The target is CoA-binding protein.

Target sequence: MPTIAVVGAGPDRRKFSNKCVRAYLAAGWTVFPVHPTAETVEGIAVSKTIADIPVGKLDRVSVYLPPAVGVKAVEDLTVKPVGEVWLNPGADGPEVVAKAKELGLNVVQGCSIVDIGYSPAQFPEE

Starting minibinder sequence: MSEEVKRIVELAEKAAEKGDKEELKKVFEQIKNKDIREALLSALDGGVKFIMKEVYAVFAYYNEEDEDEAEEAYEEYKRR

Co-folded model of the target and the binder:
């Protein structure tokens, strides 16, 4: 079963990050929400950092962070093997992209929900 | 938004309107939350032009608020 960390995912169902958690659950992935203050997201215990995630590697990381936060947060993605790092619209500031590439991360700019065949519009906001 | 966040945002906006990078730095250095403080000081190194967009987004992220909603609440605060 493929694994994904959704960085910046909180409990607010109006946010694309929350819809991403739900989309990857629907697609049969093991989903790890990452957030500094949330405790649970869609019934999943939240990890504060990538290092706290109880698997040795991640097939995908999907990032929904403000660029000011994301430029430092991408350094945390080097603490274990990760496959693709998706920088979603709004999170893909040029400084974030540049930093992630400098660190050797496999960066993809785009919507990680759409990539697996879903639309954000499919997910209720309540 | 908490009263502290509203005060910080007001001070930051006044400094940003003047393009006063040193004043923005002093305002951000007063922020108690180290993650917010560090993110905004780092964003300031990139310039002043879009700094208020970063301010709203960072506070919204750590406080679980909608960034557009936070900006609108601040605009209402200014009208008082």
């Amino acid at each position: 079963m493929p694994t994904i960390a959704v960085v910046g995912a909180g409990p607010d169902r109006r946010k694309f990050s929350n819809k991403c958690v739900r989309a990857y659950l629907a697609a049969g992935w093991t989903v790890f929400p990452v957030h500094p203050t949330a405790e649970t997201v869609e019934g999943i215990a939240v990890s504060k950092t990538i290092a706290d995630i109880p698997v040795g590697k991640l097939d995908r990381v999907s990032v929904y962070l403000p660029p000011a936060v994301g430029v430092k947060a991408v350094e945390d993605l080097t603490v274990k093997p990760v496959g693709e790092v998706w920088l979603n619209p709004g999170a893909d500031g040029p400084e974030v992209v540049a930093k992630a590439k400098e660190l050797g991360l496999n960066v993809v700019q785009g919507c990680s929900i759409v990539d697996i065949g879903y639309s954000p519009a499919q997910f209720p906001e309540e | 938004m908490s009263e502290e966040v509203k005060r910080i945002v007001e001070l930051a906006e006044k400094a940003a309107e003047k393009g006063d990078k040193e004043e923005l730095k002093k305002v951000f250095e007063q922020i108690k939350n180290k993650d917010i403080r560090e993110a905004l000081l780092s964003a300031l190194d990139g310039g002043v032009k879009f700094i208020m967009k970063e301010v709203y987004a960072v506070f919204a992220y750590y406080n679980e608020e909608d960034e557009d909603e936070a900006e609108e609440a601040y605009e209402e605060y200014k009208r008082r």

All structures and binding effects described here come from computation, not from measurement.

## Round 1: V58K

V58K puts a lysine in helix 4 of the binder. The starting design, which is the first template, has no reliable placement on the target, so the valine's contacts are unknown. My guess from the modelling is that V58K weakens binding. The variant cannot be placed either, which leaves the loss unexplained.

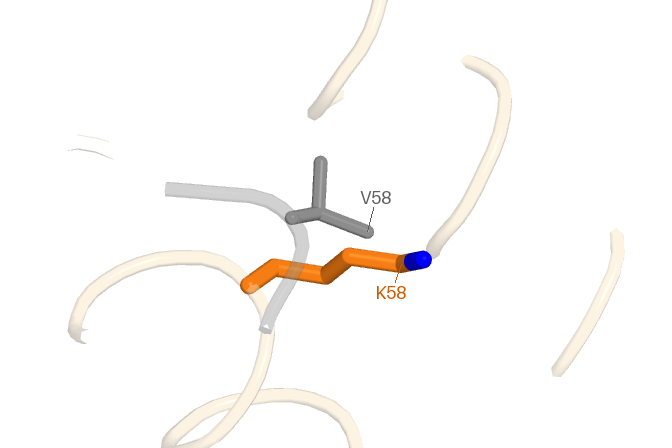
V58K with the old binder laid onto the new pose, the old side chain gray and the new one orange; target residues, blue in close-ups, are too distant to be drawn. In every panel, a dashed line is a polar contact in that particular model; the description keeps to bonds found in a majority of the models.

## Round 2: G46E

G46E adds an acidic side chain to binder helix 3, where the glycine has no known partner. The G46E mutant is expected to bind the target about as well as the template does. Glutamate generally suits a helix better than glycine, but the binder's position stays uncertain and the change is not kept.

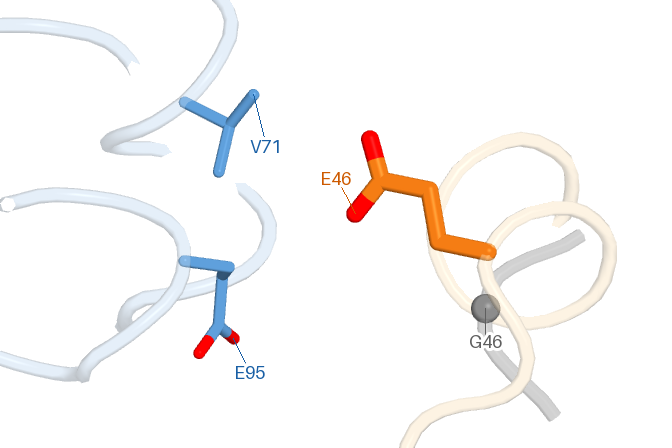
G46E with target V71 and E95, the old binder laid onto the new pose.

## Round 3: V48M

V48M lengthens a hydrophobic side chain in the binder loop between helices 3 and 4, with no established contacts to go on. Note on V48M: predicted binding stays roughly put. There is still no trustworthy interface, and the template keeps its valine.

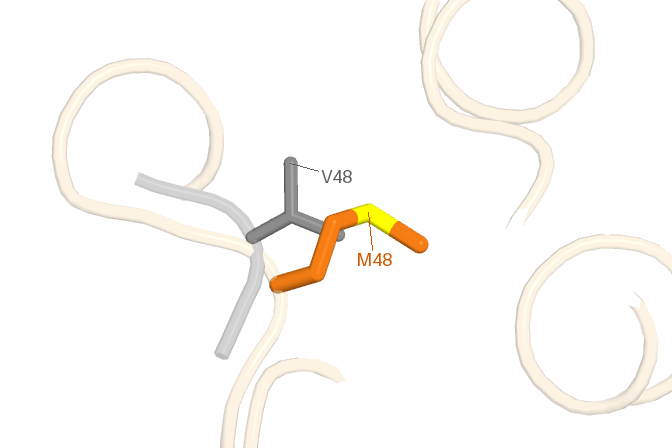
V48M, with no target residue near enough to draw.

## Round 4: S42R

S42R swaps a small serine in binder helix 3, its partners unknown, for a long, positive arginine. My guess is that S42R weakens binding, going by the prediction. Either bulk or charge could be responsible, but without a dependable complex they cannot be told apart.

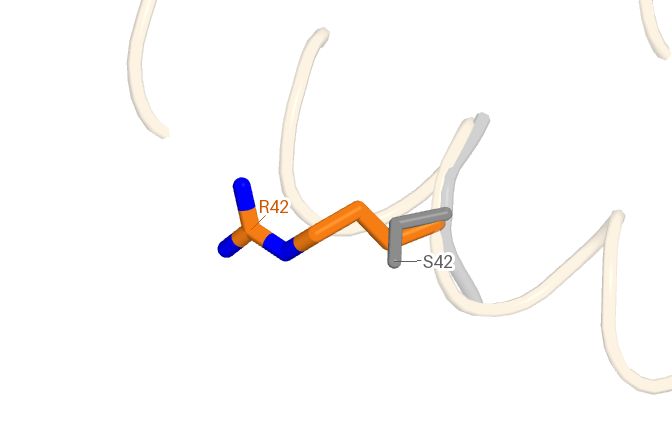
S42R with the old binder laid onto the new pose and no target residue in range.

## Round 5: A57W

A57W replaces an alanine in binder helix 4, which has no assigned contacts, with a bulky tryptophan. The A57W mutant is predicted to bind much as the template does. The extra aromatic surface does not settle the binder in any one place, and the change is dropped.

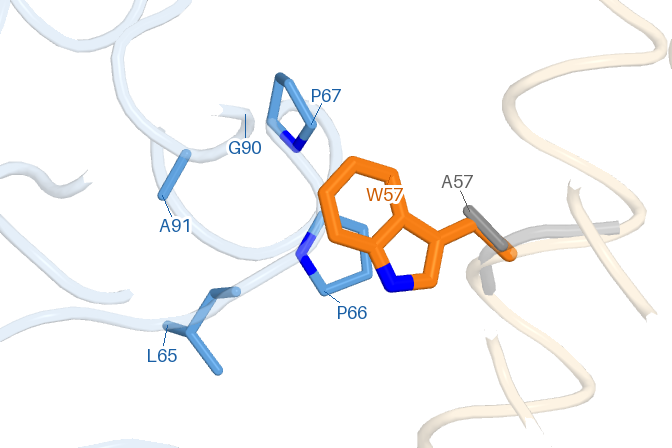
A57W with target L65, P66, P67, G90 and A91.

## Round 6: Y61R

Y61R trades an aromatic ring in binder helix 4 for a flexible, charged side chain. What the tyrosine touches in this template is unclear. Note on Y61R: computed binding goes down. Losing the ring may be the cost, though there is no reliable structure to confirm it.

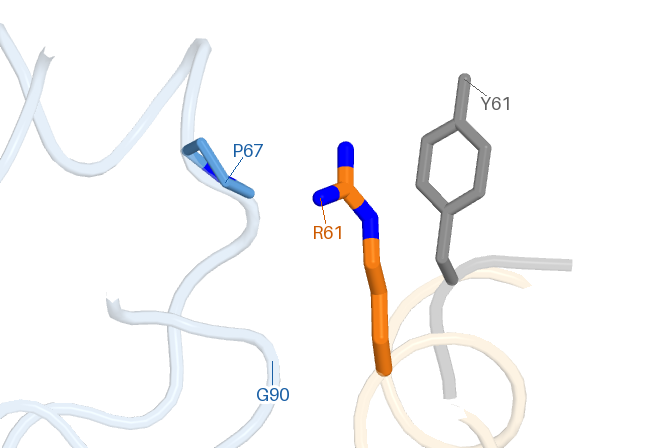
Y61R with target P67 and G90, the old binder laid onto the new pose.

## Round 7: Y62L

Y62L turns the binder's next tyrosine, also without known partners, into a smaller, aliphatic leucine. My expectation is that Y62L weakens binding. The placement remains doubtful, so contacts offer no explanation, and the starting design is still the template.

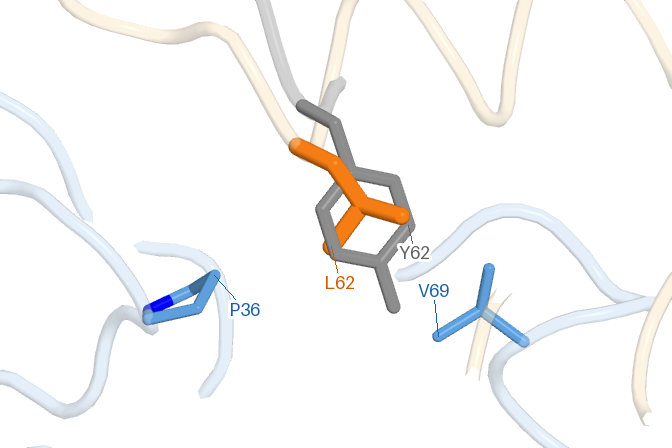
Y62L with target P36 and V69.

## Round 8: N33D+K34E+G46E

N33D+K34E+G46E makes three binder positions acidic: N33 in a loop, and K34 and G46 in helix 3. None has established contacts. In the model, the triple mutant should bind the target more avidly than the template, and it becomes the new template.

The binder now has a credible position on the target. Its D33 and E34 make no lasting contact, while its E46 sits near the like charge of target E95, so these contacts do not explain the gain. G46E alone makes little difference in round 2, which suggests a role for the other changes or for the combination, perhaps through a more negative overall charge.

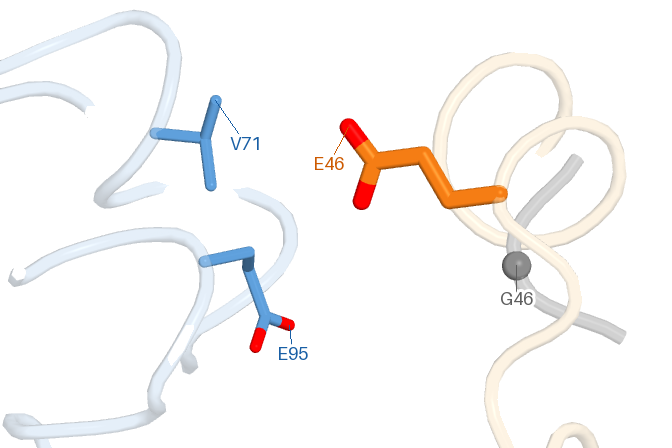
G46E with target V71 and E95.

## Round 9: D68E

D68E lengthens an acidic side chain in binder helix 5 that has no consistent contact with the target. Note on D68E: modelled binding stays about level. The glutamate forms a salt bridge with target R14, but such a pair may barely repay the cost of shedding water and ordering two flexible side chains. The template keeps D68.

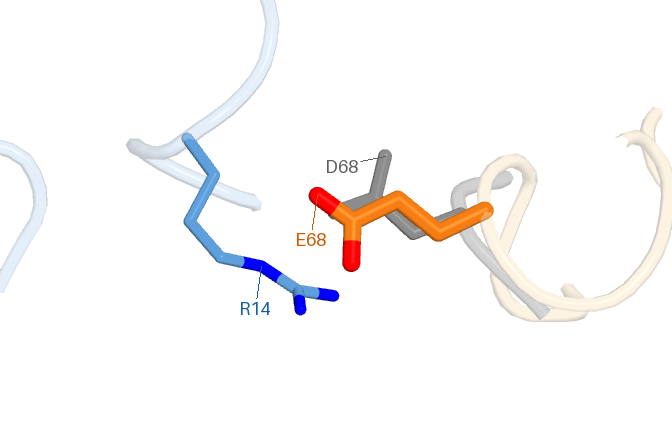
D68E with target R14.

## Round 10: A43I+E54F+Y62L

A43I+E54F+Y62L alters binder helices 3 and 4. Binder A43 grazes target A68, and binder Y62 rests against target P36 and V69. Binder E54 lies against target P67 and A68 and hydrogen-bonds to the latter's backbone. My guess from the computation is that the combination greatly weakens binding.

The binder loses its defined position. Y62L is already unfavorable in round 7, and phenylalanine cannot make the glutamate's hydrogen bond, but the loss cannot be assigned to any single change.

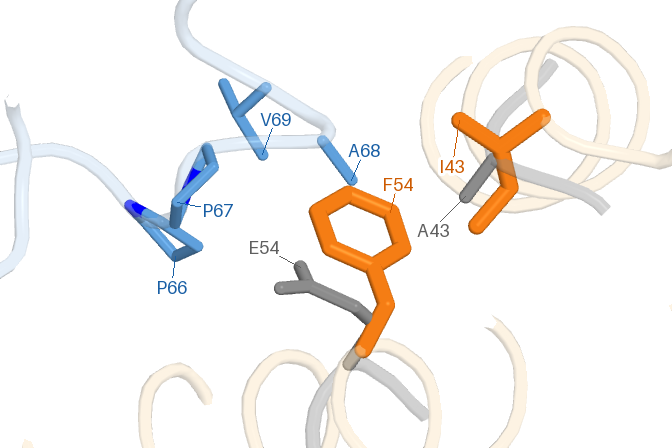
E54F and A43I with target P66, P67, A68 and V69, the variant laid onto the template's pose.

## Round 11: E54Q

E54Q removes the charge but keeps the shape of the binder glutamate that touches target P67 and bonds to the backbone of target A68. The E54Q mutant is expected to bind less avidly than the template, and its placement is uncertain. Target A68 lies at the start of a helix, where free backbone NH groups tend to favor a negative partner. A neutral amide is probably a poorer match than a carboxylate.

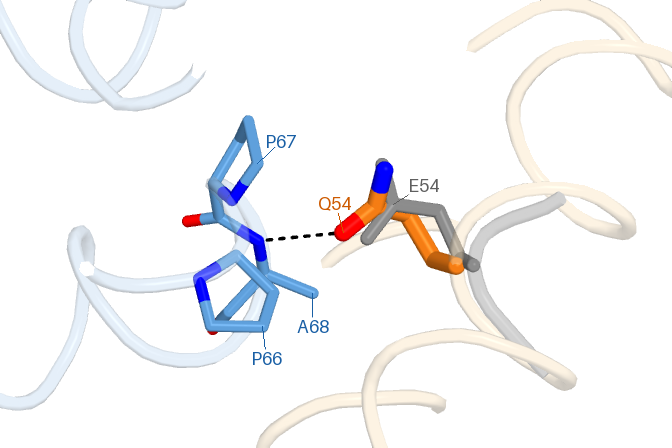
E54Q with target P66, P67 and A68.

## Round 12: Y61F

Y61F removes only the hydroxyl from binder Y61, which nestles among target G8, P36, L65, P66 and V69. Note on Y61F: predicted binding goes down sharply. No dependable interface remains. The hydroxyl appears to matter, possibly through a polar interaction or a snug fit, although the tyrosine's contacts include no hydrogen bond that would explain it.

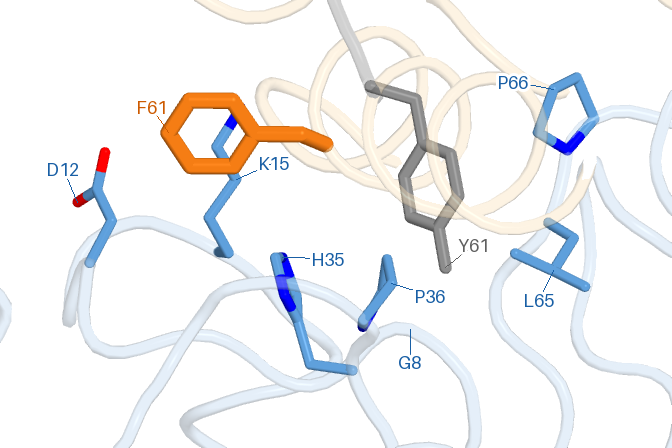
Y61F with target G8, D12, K15, H35, P36, L65 and P66.

## Round 13: Y61T

Y61T puts a short, hydroxyl-bearing threonine in place of the same binder tyrosine, in its largely nonpolar target patch. My guess, based on the model, is that Y61T severely weakens binding. The variant has no clear docking position. Threonine presumably neither fills the ring's space nor carries its hydroxyl as far. Together with Y61R and Y61F, this suggests that the site needs the whole tyrosine.

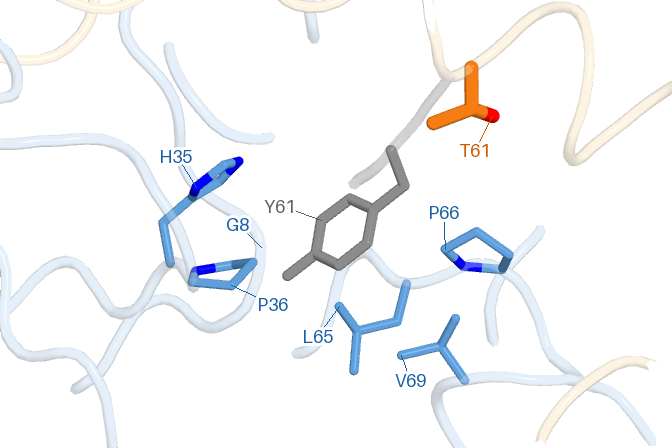
Y61T with target G8, H35, P36, L65, P66 and V69, the variant laid onto the template's pose.

## Round 14: E54W

E54W places a large indole where the binder's glutamate meets target P67 and A68. The E54W mutant is predicted to bind far less avidly than the template. Its contacts cannot be assigned. Tryptophan cannot take over as a hydrogen-bond acceptor for the target backbone, and its bulk may add crowding.

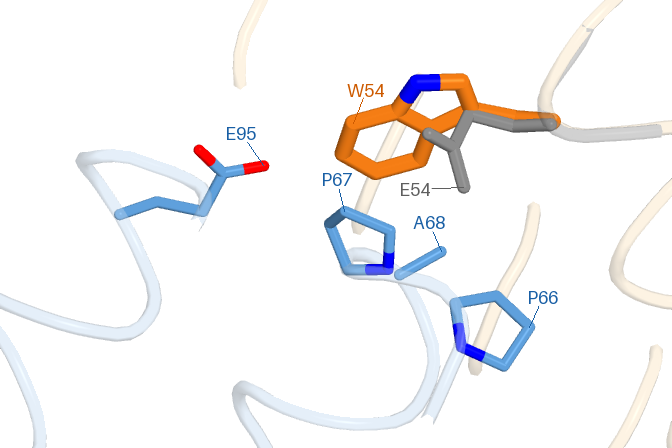
E54W with target P66, P67, A68 and E95, the variant laid onto the template's pose.

## Round 15: E54Y

E54Y offers a ring with a polar tip in place of the binder carboxylate bonded to target A68. Note on E54Y: computed binding goes far down. The binder's location again becomes uncertain. Tyrosine can form hydrogen bonds, but its hydroxyl is neutral and probably reaches too far to substitute.

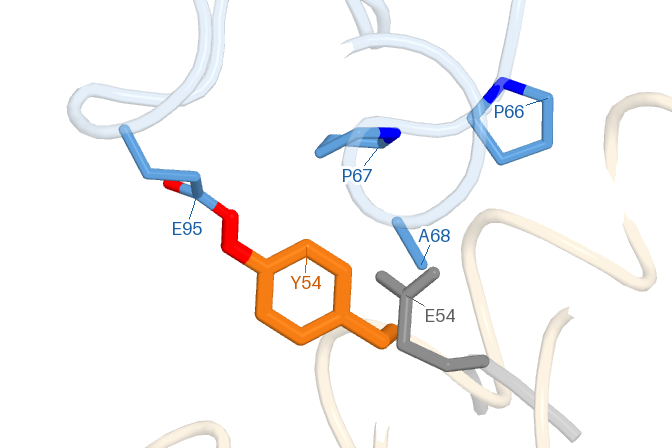
E54Y with target P66, P67, A68 and E95.

## Round 16: E54L

E54L replaces the binder glutamate beside target P67 and A68 with a nonpolar residue of similar size. I expect that E54L weakens binding by a wide margin. There is no reliable complex to inspect. Since leucine fares poorly just as the large rings do, the shared problem is more likely the missing carboxylate than excess size. The round 8 design remains the template.

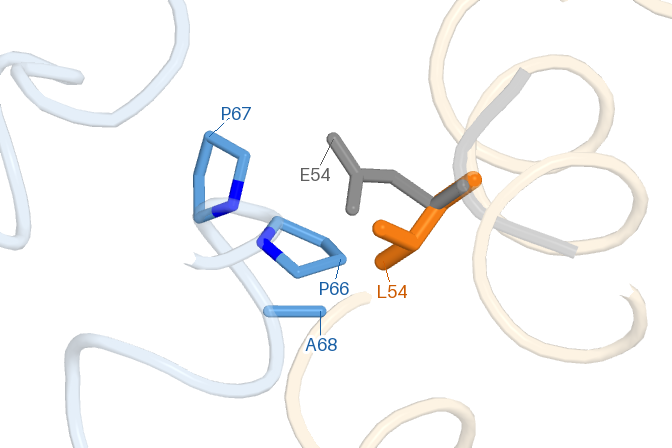
E54L with target P66, P67 and A68, the variant laid onto the template's pose.

## Round 17: V48M

V48M is made again, this time in a template where the binder's loop valine just brushes target E95. According to the prediction, the V48M mutant should bind the target far more avidly than the template, and the change is carried forward.

Binder M48 lies against target P67, A68 and E95, probably because its longer, flexible chain reaches surface that valine cannot. Elsewhere, binder E65 gains a backbone hydrogen bond to target K15. Binder E38 loses its salt bridge with target K72, and binder A39 and E64 lose touch with target A68 and T37, respectively. The same change does little in round 3, so its benefit seems to depend on the round 8 changes.

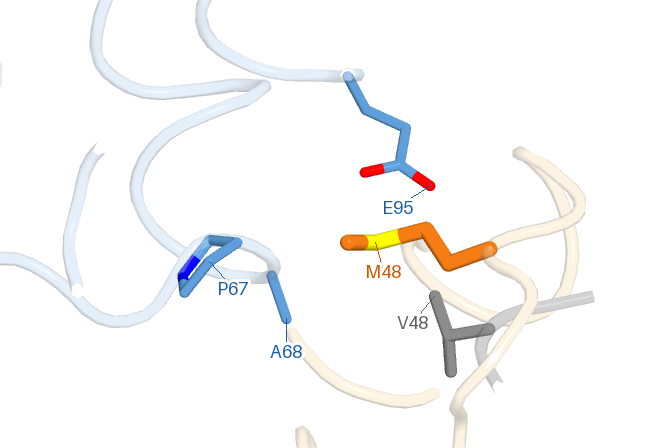
V48M with target P67, A68 and E95.

## Round 18: E64P

E64P introduces a proline at the start of binder helix 5, where the glutamate hydrogen-bonds to target H35. Note on E64P: modelled binding goes up greatly, and this variant becomes the template.

The proline itself has no persistent target contact. Binder Y61 now also touches target H35, binder A39 meets target V69, and binder E67 comes near the like charge of target D12. Binder Y62 loses contact with target V69, and the backbone hydrogen bond between binder E65 and target K15 disappears. Proline often suits the first turn of a helix, so the benefit may be indirect, with a stiffer junction helping to seat the binder's Y61.

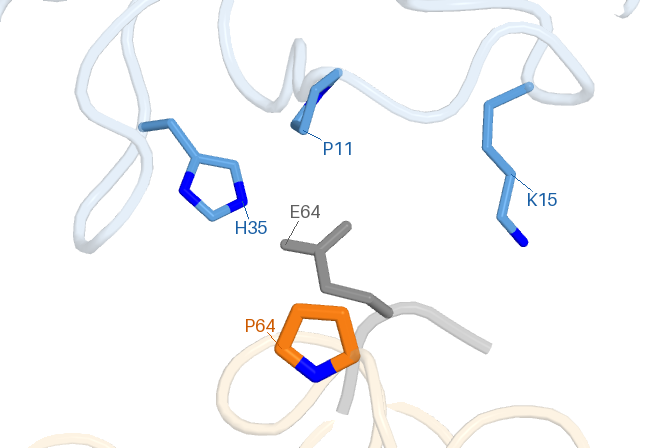
E64P with target P11, K15 and H35.

## Round 19: E54G+A57V+D68W

E54G+A57V+D68W removes one binder side chain and enlarges two. In helix 4, E54 touches target P67 and bonds to target A68, while A57 sits against target P66. In helix 5, D68 only skims target R14. My guess from the prediction is that the combination weakens binding drastically, so it is not kept.

The variant cannot be placed reliably. Losing the carboxylate would fit the other results at binder position 54, but A57V and D68W are not tested alone and may contribute.

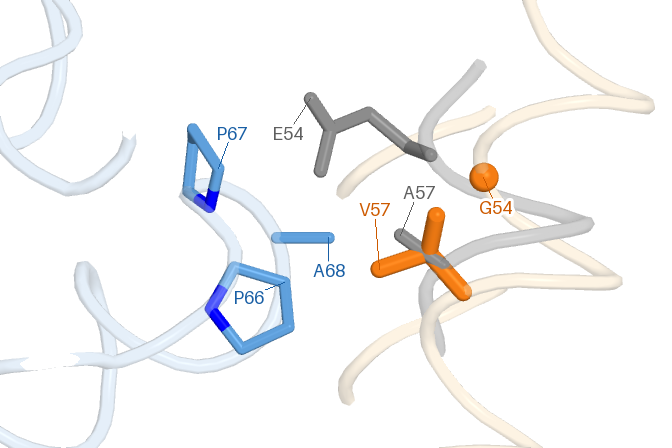
E54G and A57V with target P66, P67 and A68.

## What the target wants

The best design overall comes from round 18. It carries N33D+K34E+G46E+V48M+E64P, has a confidently modelled interface, and is predicted to bind far better than the start.

Final sequence: MSEEVKRIVELAEKAAEKGDKEELKKVFEQIKDEDIREALLSALDEGMKFIMKEVYAVFAYYNPEDEDEAEEAYEEYKRR

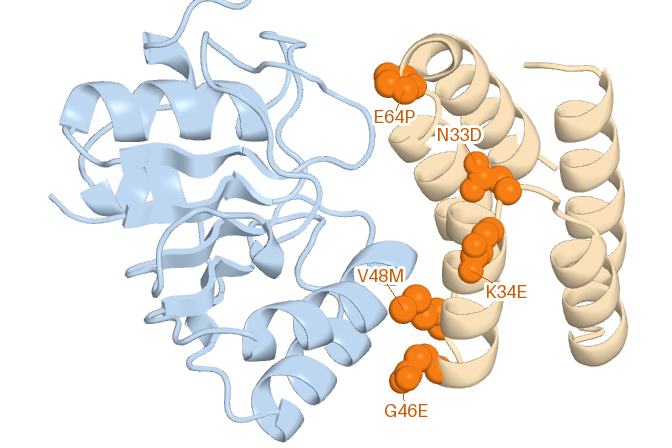
The whole final complex, with the target pale blue, the binder pale orange and side chains that differ from the start as orange spheres.

The predictions favor a binder that covers the target's nonpolar stretch from L65 to V69, anchored by two residues of binder helix 4. One is a tyrosine at 61, with both ring and hydroxyl, set among target G8, H35, P36, L65, P66 and V69. The other is a glutamate at 54, hydrogen-bonded to the backbone of target A68. Beside them, binder A57, V58 and Y62 cover target P66, V69 and P36, respectively.

They also favor methionine at binder position 48, reaching target P67, A68, V71 and E95, and proline at binder position 64, which probably shapes the backbone. Both gains arise with acidic residues at binder positions 33, 34 and 46, whose separate roles are unresolved. Binder helix 3 adds contacts from A39, S42, A43 and E46, and binder E67 forms a salt bridge with target K15.

The predictions argue against replacing binder E54 or Y61, even with close relatives such as glutamine or phenylalanine. In the starting binder they also disfavor S42R, V58K and Y62L. An added salt bridge to target R14 brings no clear predicted benefit.